Student: The target is a heme-binding protein, with this sequence: MKKIAMFAAALAMSASAYAQTPMPLSRAVVSDEVAGRTLMKMQINATVARQLVDACLDFAKTQPNGPGTYAIFVLTPTGDIVDAHVMDGVLPIGVETGLMKAQTALYARTPSSEVAQRFPTLEGRAIRMDLGREKGLSYYFVGGGLPIVVENQLIGAMGVGGGNMDEMCAYTALTKVLGPQKPLPQPAARGGGAGGNAPAGGGAAGGGGQGGGGGRGGRGRGGQQ

The starting minibinder is: MIRRSADGRLLLAVENERGQRVPIDSDTPRRDIDDAIVLAARRNGDVTIRAIPEEEYDALAAQ

Folding the sequences together gives this model.
């Protein structure tokens, strides 16, 4: 089925438009795709946010290398916490970075791992961190933050910190609750050093080689952070 | 559905495994949220932040 029938209805309106038919709204506004990139019209609700947090907790229990320990956050498009779960034993830095990763994904509408790849230099990161502090934007160049996009609308962001598979926790949760997700970005260089068990799109580069809060990678394992 | 106050704030509780709860809302400064997490955790339990109905929030805030 095509959307041609909807255009045919618009053409019928055009056929009656010899000075008396008002312009249809759909012809006067930006596309849904552009609206999704530039205007935040919808916010995630508390029920779905809880489901996302719970799905990441389920992932934490089933990790191949034993249960993981995470701080899990879901934010609205304005950066307000809607739901969160901080597991016992997560260090304070895991709580802080989980929020910062979500905020990074929210501000860029991009996985924080991809933001890290996009700005690989210390200079580029330093400029953004400095501007971020001044403007209240918390950039963190480590994987574990994912935008929440439904029907091309940014409705929030998810952030996970403290564990060794932060980005995969979030990605698994989004996929389980919301359906298929865009593949995570692949690592830039070596190709084979999958850091976070992310799908091929985000594997070894989850967190980048320059490291953020853990100093190396962003998947929560000491050597992979 | 919506767990917002009449003035549009998200109304939330920070809760530990012992059932101790601290009210916060969408206007609460980040530092105060961090402090609430620390106080609720008591170092030995999971902490949740979850939306609650306004009547429950008001009762909690009055304690």
């Amino acid at each position: 089925m095509k959307k041609i029938a909807m255009f045919a209805a618009a053409l019928a309106m055009s056929a009656s438009a010899y000075a008396q038919t008002p312009m249809p709204l759909s012809r006067a506004v930006v596309s849904d795709e552009v609206a999704g990139r530039t205007l935040m019209k919808m916010q995630i609700n508390a029920t779905v946010a809880r489901q996302l947090v719970d799905a990441c907790l389920d992932f934490a229990k089933t990790q191949p290398n034993g249960p993981g320990t995470y701080a899990i956050f879901v934010l609205t498009p304005t950066g307000d916490i809607v739901d969160a779960h901080v597991m016992d034993g997560v260090l304070p830095i895991g709580v802080e970075t989980g929020l910062m990763k979500a905020q990074t994904a929210l501000y860029a509408r991009t996985p924080s791992s991809e933001v890290a790849q996009r700005f690989p230099t210390l200079e580029g990161r330093a400029i953004r961190m400095d501007l971020g502090r001044e403007k209240g934007l918390s950039y963190y160049f480590v994987g574990g933050g994912l935008p929440i996009v439904v029907e091309n609308q940014l409705i929030g962001a998810m952030g996970v910190g403290g564990g060794n598979m932060d980005e995969m926790c979030a990605y698994t949760a989004l996929t389980k609750v919301l359906g298929p997700q865009k593949p995570l970005p692949q690592p830039a260089a070596r190709g084979g050093g999958a850091g976070g068990n992310a799908p091929a799109g985000g594997g070894a580069a989850g967190g980048g080689g320059q490291g953020g809060g853990g100093g190396r990678g962003g998947r929560g394992r000491g050597g992979q952070q | 559905m919506i767990r917002r106050s009449a003035d549009g704030r998200l109304l939330l509780a920070v809760e530990n495994e012992r059932g101790q709860r601290v009210p916060i809302d969408s206007d609460t400064p980040r530092r105060d949220i961090d402090d609430a997490i620390v106080l609720a955790a008591r170092r030995n339990g999971d902490v949740t932040i979850r939306a609650i109905p306004e009547e429950e929030y008001d009762a909690l805030a009055a304690q």

Tutor: All structures and binding effects here are computed predictions, not measurements.

Student: Round one makes the binder edits Ser26Ala and Val47Ile. Ser26 rests against target Asp80, and Val47 pairs backbones with target Val86. What happens?

Tutor: The variant comes out far behind the start in the prediction, with no reliable placement on the target. Neither edit can be singled out, and the start remains the current lead.

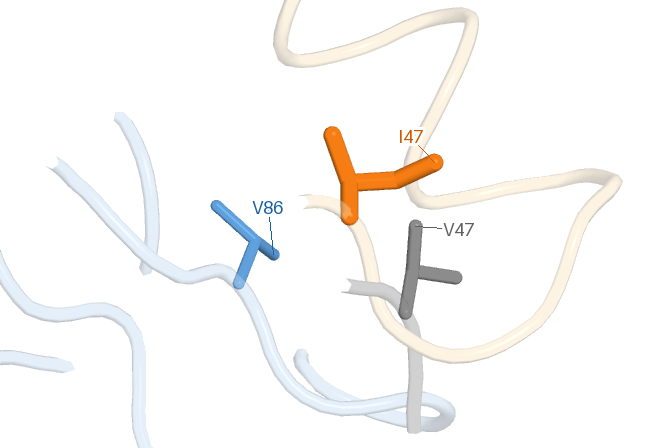
Val47Ile beside target Val86, with the old side chain gray, the new one orange and target residues blue. Only one of the repeated predictions is pictured each time, with dashes for its possible hydrogen bonds; the text counts only contacts that most of the models share.

Student: Round two tries Asp34Phe and Val38Tyr in the binder's helix. Asp34 lies near target Glu96, while Val38 has no lasting contact.

Tutor: This is expected to be a stronger binder and becomes the current lead. Phe34 lies against target Val95, Glu96 and Leu99. Tyr38 meets target Pro92 and Val95 and hydrogen-bonds to Glu96, though binder Arg50 loses its salt bridge to target Asp54. Together, the edits probably relieve charge repulsion and cover a nonpolar patch of the target helix.

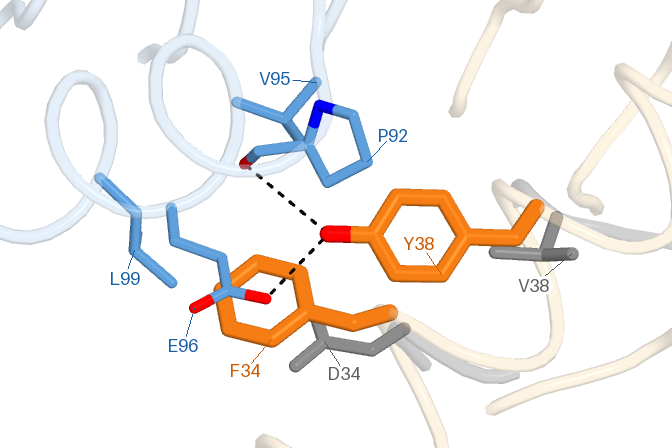
Asp34Phe and Val38Tyr with target Pro92, Val95, Glu96 and Leu99.

Student: Round three brings Arg30Phe and Ile49Leu. Arg30 touches target Leu99 and hydrogen-bonds to Gln103 and Ser138; Ile49 contacts target Ile81 and Ala84.

Tutor: Predicted affinity is about the same, so neither is kept. Leu49 preserves those contacts, including a backbone bond to Ala84. Phe30 gives up the hydrogen bonds but touches target Ile81 as well as Leu99, perhaps an even trade.

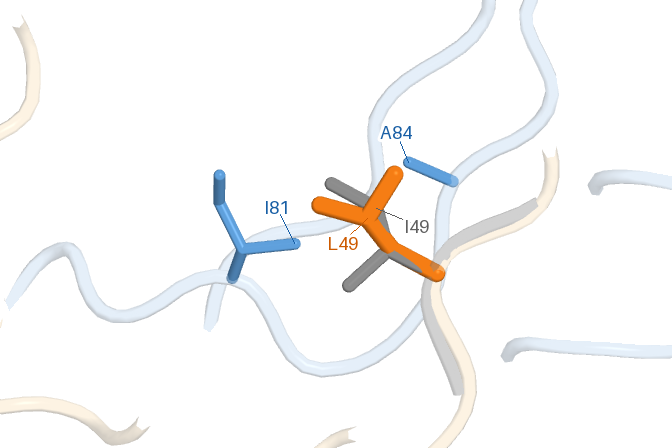
Ile49Leu with target Ile81 and Ala84.

Student: Round four is Asp46Arg alone. This loop aspartate touches target His85 and Met87, hydrogen-bonding to His85 and the backbone of Asp88.

Tutor: The edit is expected to reduce affinity sharply and is dropped. No dependable complex emerges. A short acidic side chain can accept hydrogen bonds here, a role that long, positive arginine probably cannot fill.

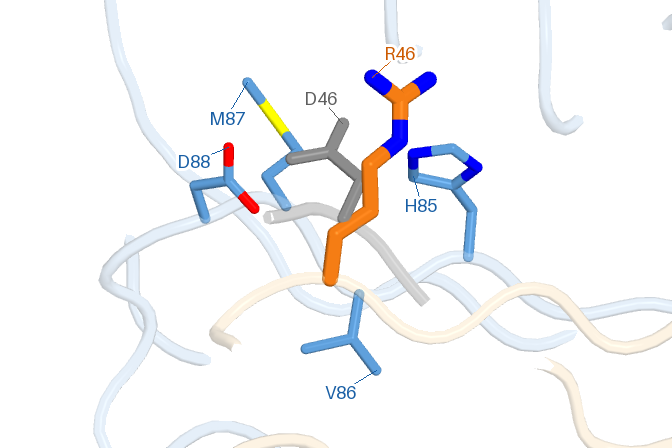
Asp46Arg with target His85, Val86, Met87 and Asp88.

Student: What if round five combines Asp46Arg with Val47Leu, at the strand position paired with target Val86?

Tutor: That also falls far behind the current lead in the prediction, without a convincing binding arrangement. Asp46Arg could explain this alone, so leucine's effect is unknown.

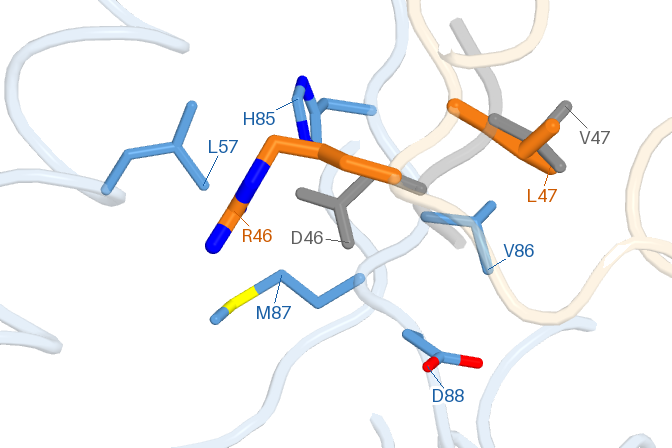
Asp46Arg and Val47Leu, laid onto the earlier design's pose, near target His85 through Asp88.

Student: Round six makes Asn44Gly, where the loop asparagine only grazes target Asp88.

Tutor: It comes out ahead in the prediction and joins the current lead. Gly44 also just brushes Asp88, so contacts don't explain the gain. Glycine may let the loop turn more easily.

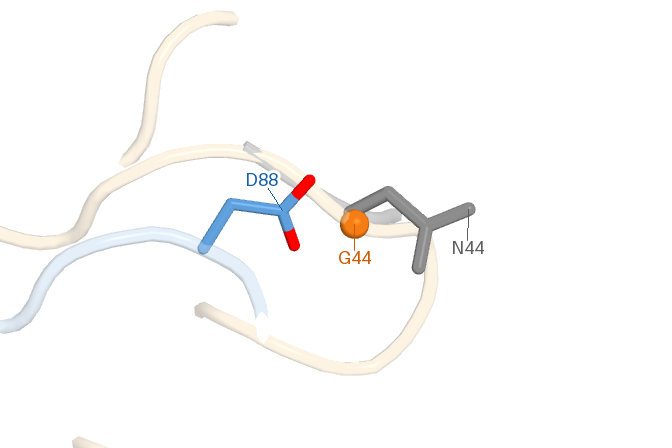
Asn44Gly near target Asp88.

Student: Round seven has Arg30His and Val47Ala. Arg30 currently reaches target Leu99 and Gln103, and Val47 still pairs with target Val86.

Tutor: A weaker binder is expected, so both are discarded. His30 keeps Leu99 but loses the Gln103 hydrogen bond. Ala47 retains its pairing, while binder Gly45 loses a backbone bond to target Asp88. Either loss might matter.

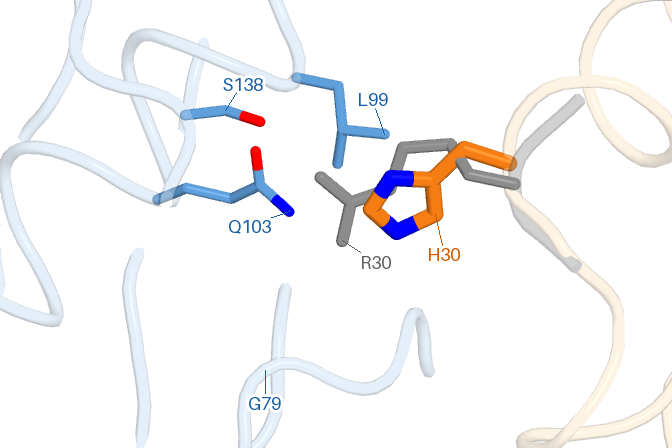
Arg30His with target Leu99, Gln103 and Ser138.

Student: And Val47Trp alone in round eight, at that same pairing with target Val86?

Tutor: It is expected to reduce affinity greatly, so valine stays. Trp47 keeps the pairing and adds contact with target Val86 and Val95. However, binder Arg30 and Tyr38 lose hydrogen bonds to target Gln103 and Pro92, and binder Ile33 leaves target Ile81. The bulky ring may push the binder's helix out of position.

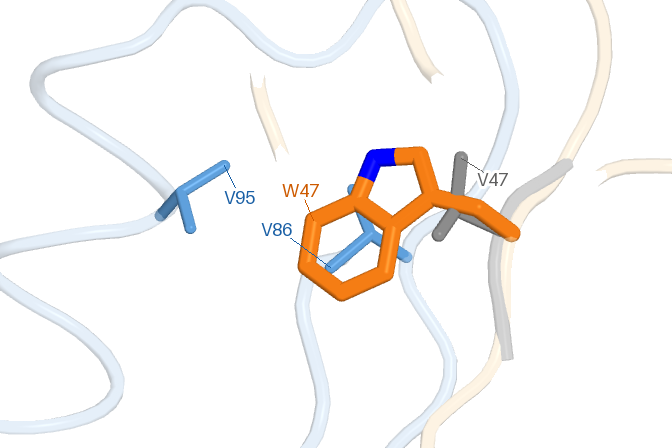
Val47Trp with target Val86 and Val95.

Student: Round nine pairs Leu12Lys with Asp46Val. Leu12, on a strand, skims target Ile81 and Val82; Asp46 bonds to target His85 and Asp88.

Tutor: The prediction puts it far behind, and neither is kept. Lys12 gains a salt bridge to target Asp80 and a hydrogen bond to Ile81's backbone, but Val46 merely leans on His85. Losing aspartate's hydrogen bonds plausibly outweighs those gains.

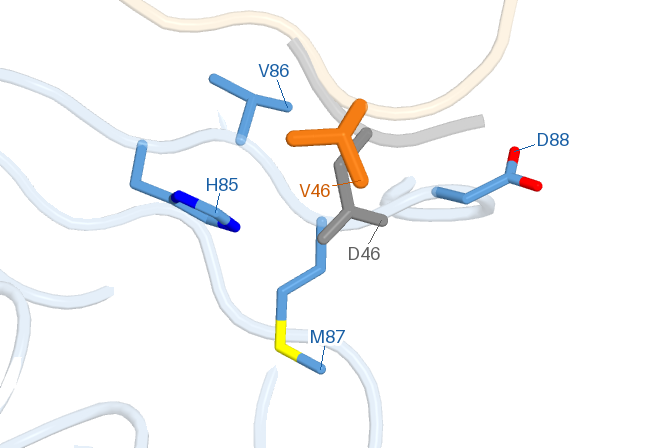
Asp46Val with target His85 through Asp88.

Student: Round ten tries Val47Asn and Arg50Lys. Val47 pairs with target Val86, and binder Arg50 lies against the target's own, likewise positive, Arg50.

Tutor: This is expected to be a much weaker binder and is set aside. Its placement is too uncertain to read contacts. Polar asparagine may suit the strand poorly, but the edits aren't separated.

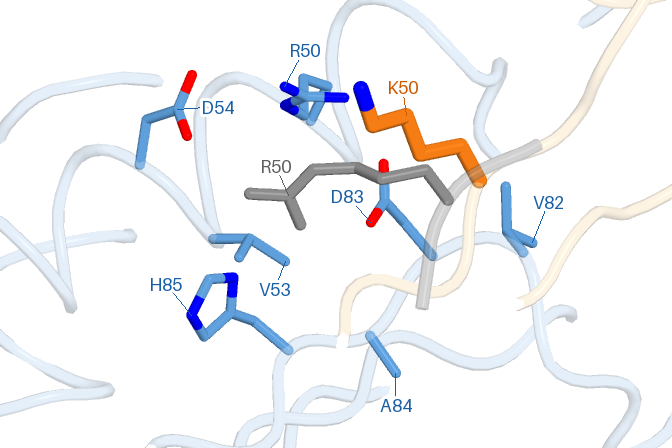
Binder Arg50Lys near target Arg50, Asp54 and Asp83.

Student: Round eleven makes Ile2Leu and Ala51Ile. Ile2 touches target Asn45, Ala46 and Val82, while Ala51 hardly reaches the latter two.

Tutor: The pair is expected to enhance affinity and enters the current lead. Leu2 meets target Gln43 and Val82, Ile51 settles against Val82, and binder Leu12 now engages target Ile81. Fuller burial of this hydrophobic patch likely helps, though neither edit gets sole credit.

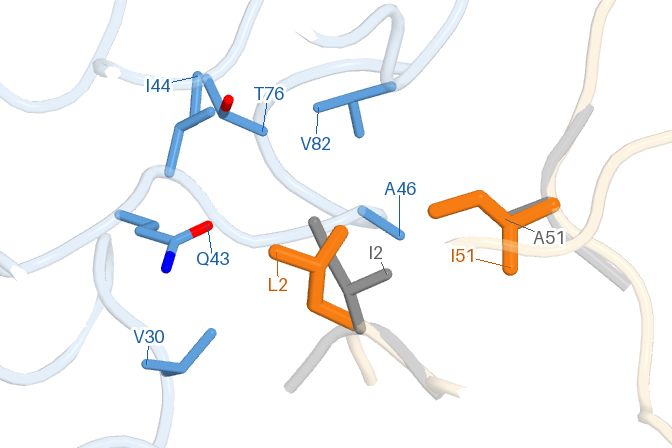
Ile2Leu and Ala51Ile near target Gln43, Ala46 and Val82, with the old binder laid onto the new pose.

Student: Round twelve has Leu2His and Ala41Glu. Leu2 contacts target Gln43 and Val82; Ala41, in the helix, has no regular partner.

Tutor: It comes out behind in the prediction and is dropped. His2 keeps both contacts, adding target Asn45 and a hydrogen bond to Ile44's backbone, but binder Leu12 loses target Ile81. Glu41 brushes target Val86 and Val90, possibly poor surroundings for a charge.

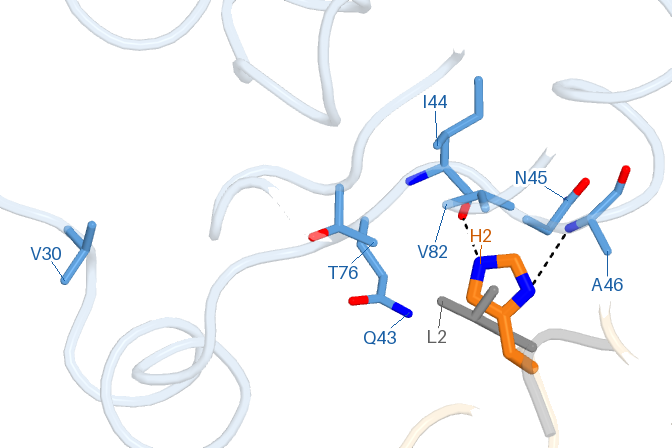
Leu2His with target Gln43, Ile44, Asn45 and Val82.

Student: Round thirteen tries Leu39Glu and Gly44Asn. Leu39 has no consistent target contact, and Gly44 skims target Asp88.

Tutor: These are expected to reduce affinity, so the current lead stands. Their own contacts hardly change, though binder Leu12 loses target Ile81. The result fits the earlier preference for glycine, but Glu39 may contribute.

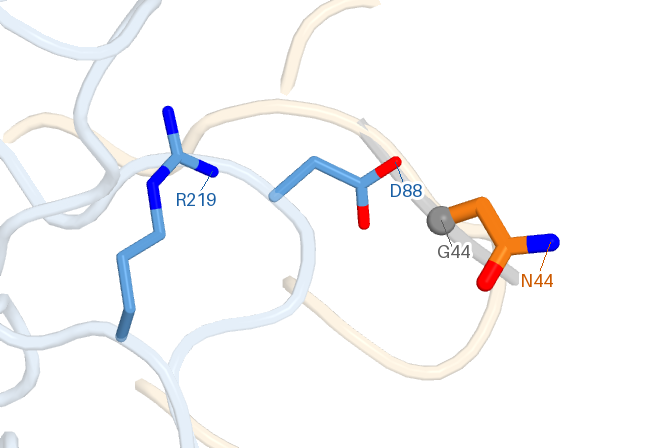
Gly44Asn with target Asp88 and Arg219.

Student: Round fourteen combines Leu2Ile and Asp46His. Leu2 sits against target Gln43 and Val82, and Asp46 bonds to target His85 and Asp88.

Tutor: A far weaker binder is expected, and neither edit stays. Ile2 makes no lasting contact. His46 still hydrogen-bonds to His85 but misses Asp88's backbone, suggesting that this bond matters, although position 2 may share the blame.

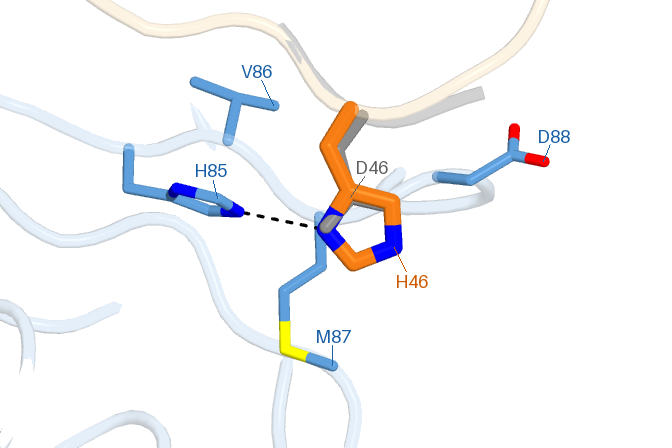
Asp46His with target His85 through Asp88.

Student: How about Leu12Phe with Asp46Arg in round fifteen? Leu12 touches target Ile81, and Asp46 has those same bonds.

Tutor: The variant lands far behind in the prediction and is discarded. It has no trustworthy docked structure, as with Asp46Arg alone, so it says little about phenylalanine.

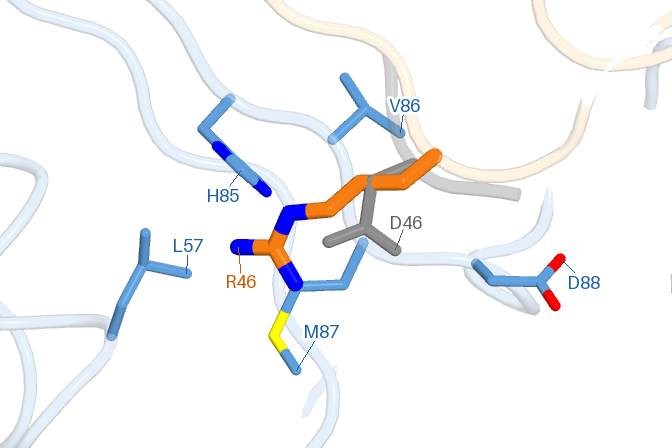
Asp46Arg, laid onto the earlier design's pose, near target His85 through Asp88.

Student: Round sixteen makes Leu39Thr and Arg50Trp. Leu39 lacks a steady partner; binder Arg50 lies against target Arg50 and forms a salt bridge with target Asp83.

Tutor: The pair is expected to reduce affinity steeply and isn't retained. No reliable complex shows why. Trading a salt bridge for a bulky ring could hurt, as could threonine's poor fit to helices.

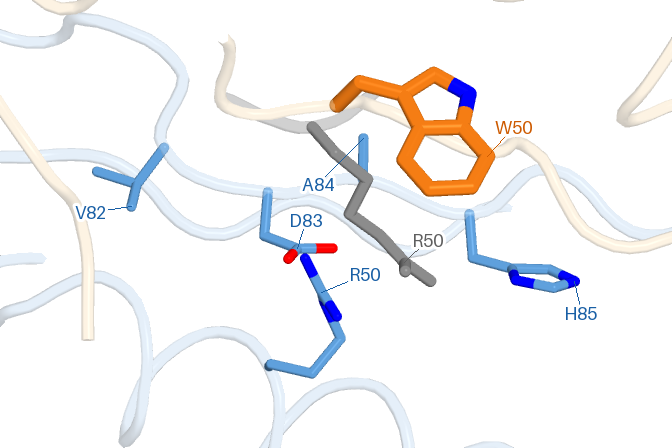
Binder Arg50Trp, laid onto the earlier design's pose, near target Arg50 and Asp83.

Student: Round seventeen tries Ser26Lys and Ala40His. Ser26 rests on target Asp80, while Ala40 has no stable contact.

Tutor: This comes out behind in the prediction, leaving the current lead unchanged. Despite their opposite charges, Lys26 scarcely reaches Asp80. Binder Leu10 gains that contact, but Leu12 shifts from target Ile81 to Val82, which binder Ile51 loses. Disturbed packing may be the cost.

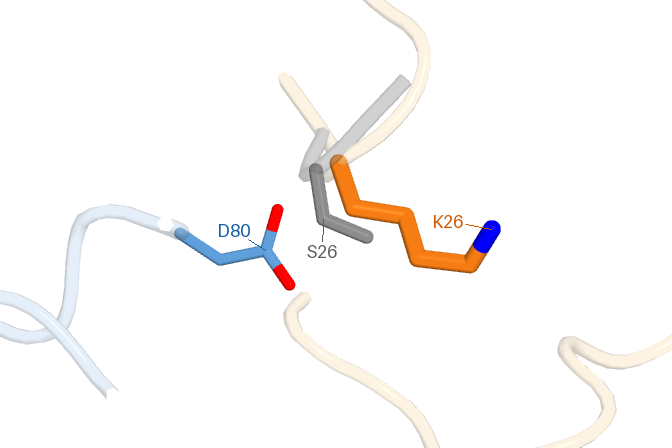
Ser26Lys beside target Asp80.

Student: Which design is best overall?

Tutor: The one carrying Ile2Leu, Asp34Phe, Val38Tyr, Asn44Gly and Ala51Ile. It is expected to be a much stronger binder than the start, with a confidently predicted interface. Its sequence is: MLRRSADGRLLLAVENERGQRVPIDSDTPRRDIFDAIYLAARRGGDVTIRIIPEEEYDALAAQ

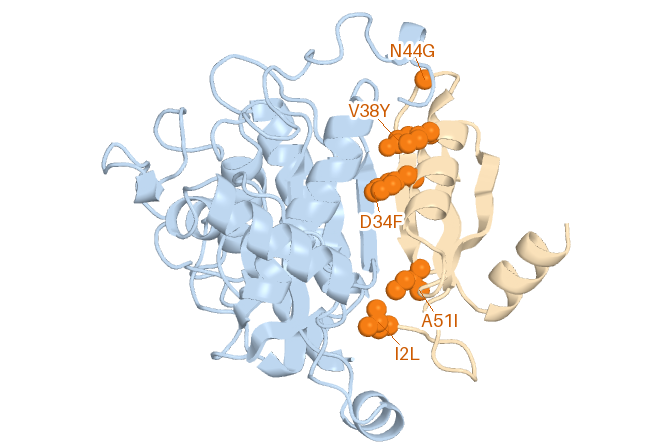
The final complex, target pale blue and binder pale orange, with side chains that differ from the start as orange spheres.

Student: So what does this target want from a binder?

Tutor: The predictions favor a strand whose Val47 and Ile49 pair backbones with target Val86 and Ala84. Just before it, they favor flexible Gly44 and short, acidic Asp46, which bonds to target His85 and Asp88. On the binder's helix, aromatic Phe34 and Tyr38 cover the target surface around Val95, while Arg30 supplies hydrogen bonds. Aliphatic side chains at binder positions 2, 12 and 51 cover target Ile81 and Val82, and binder Arg50 offers a positive charge to target Asp83.

The predictions argue most clearly against replacing Asp46 or putting a bulky ring at 47. With less certainty, since those edits came in pairs, they also disfavor an acid facing target Glu96, other substitutions at 47, and changes to binder Ser26 or Arg50.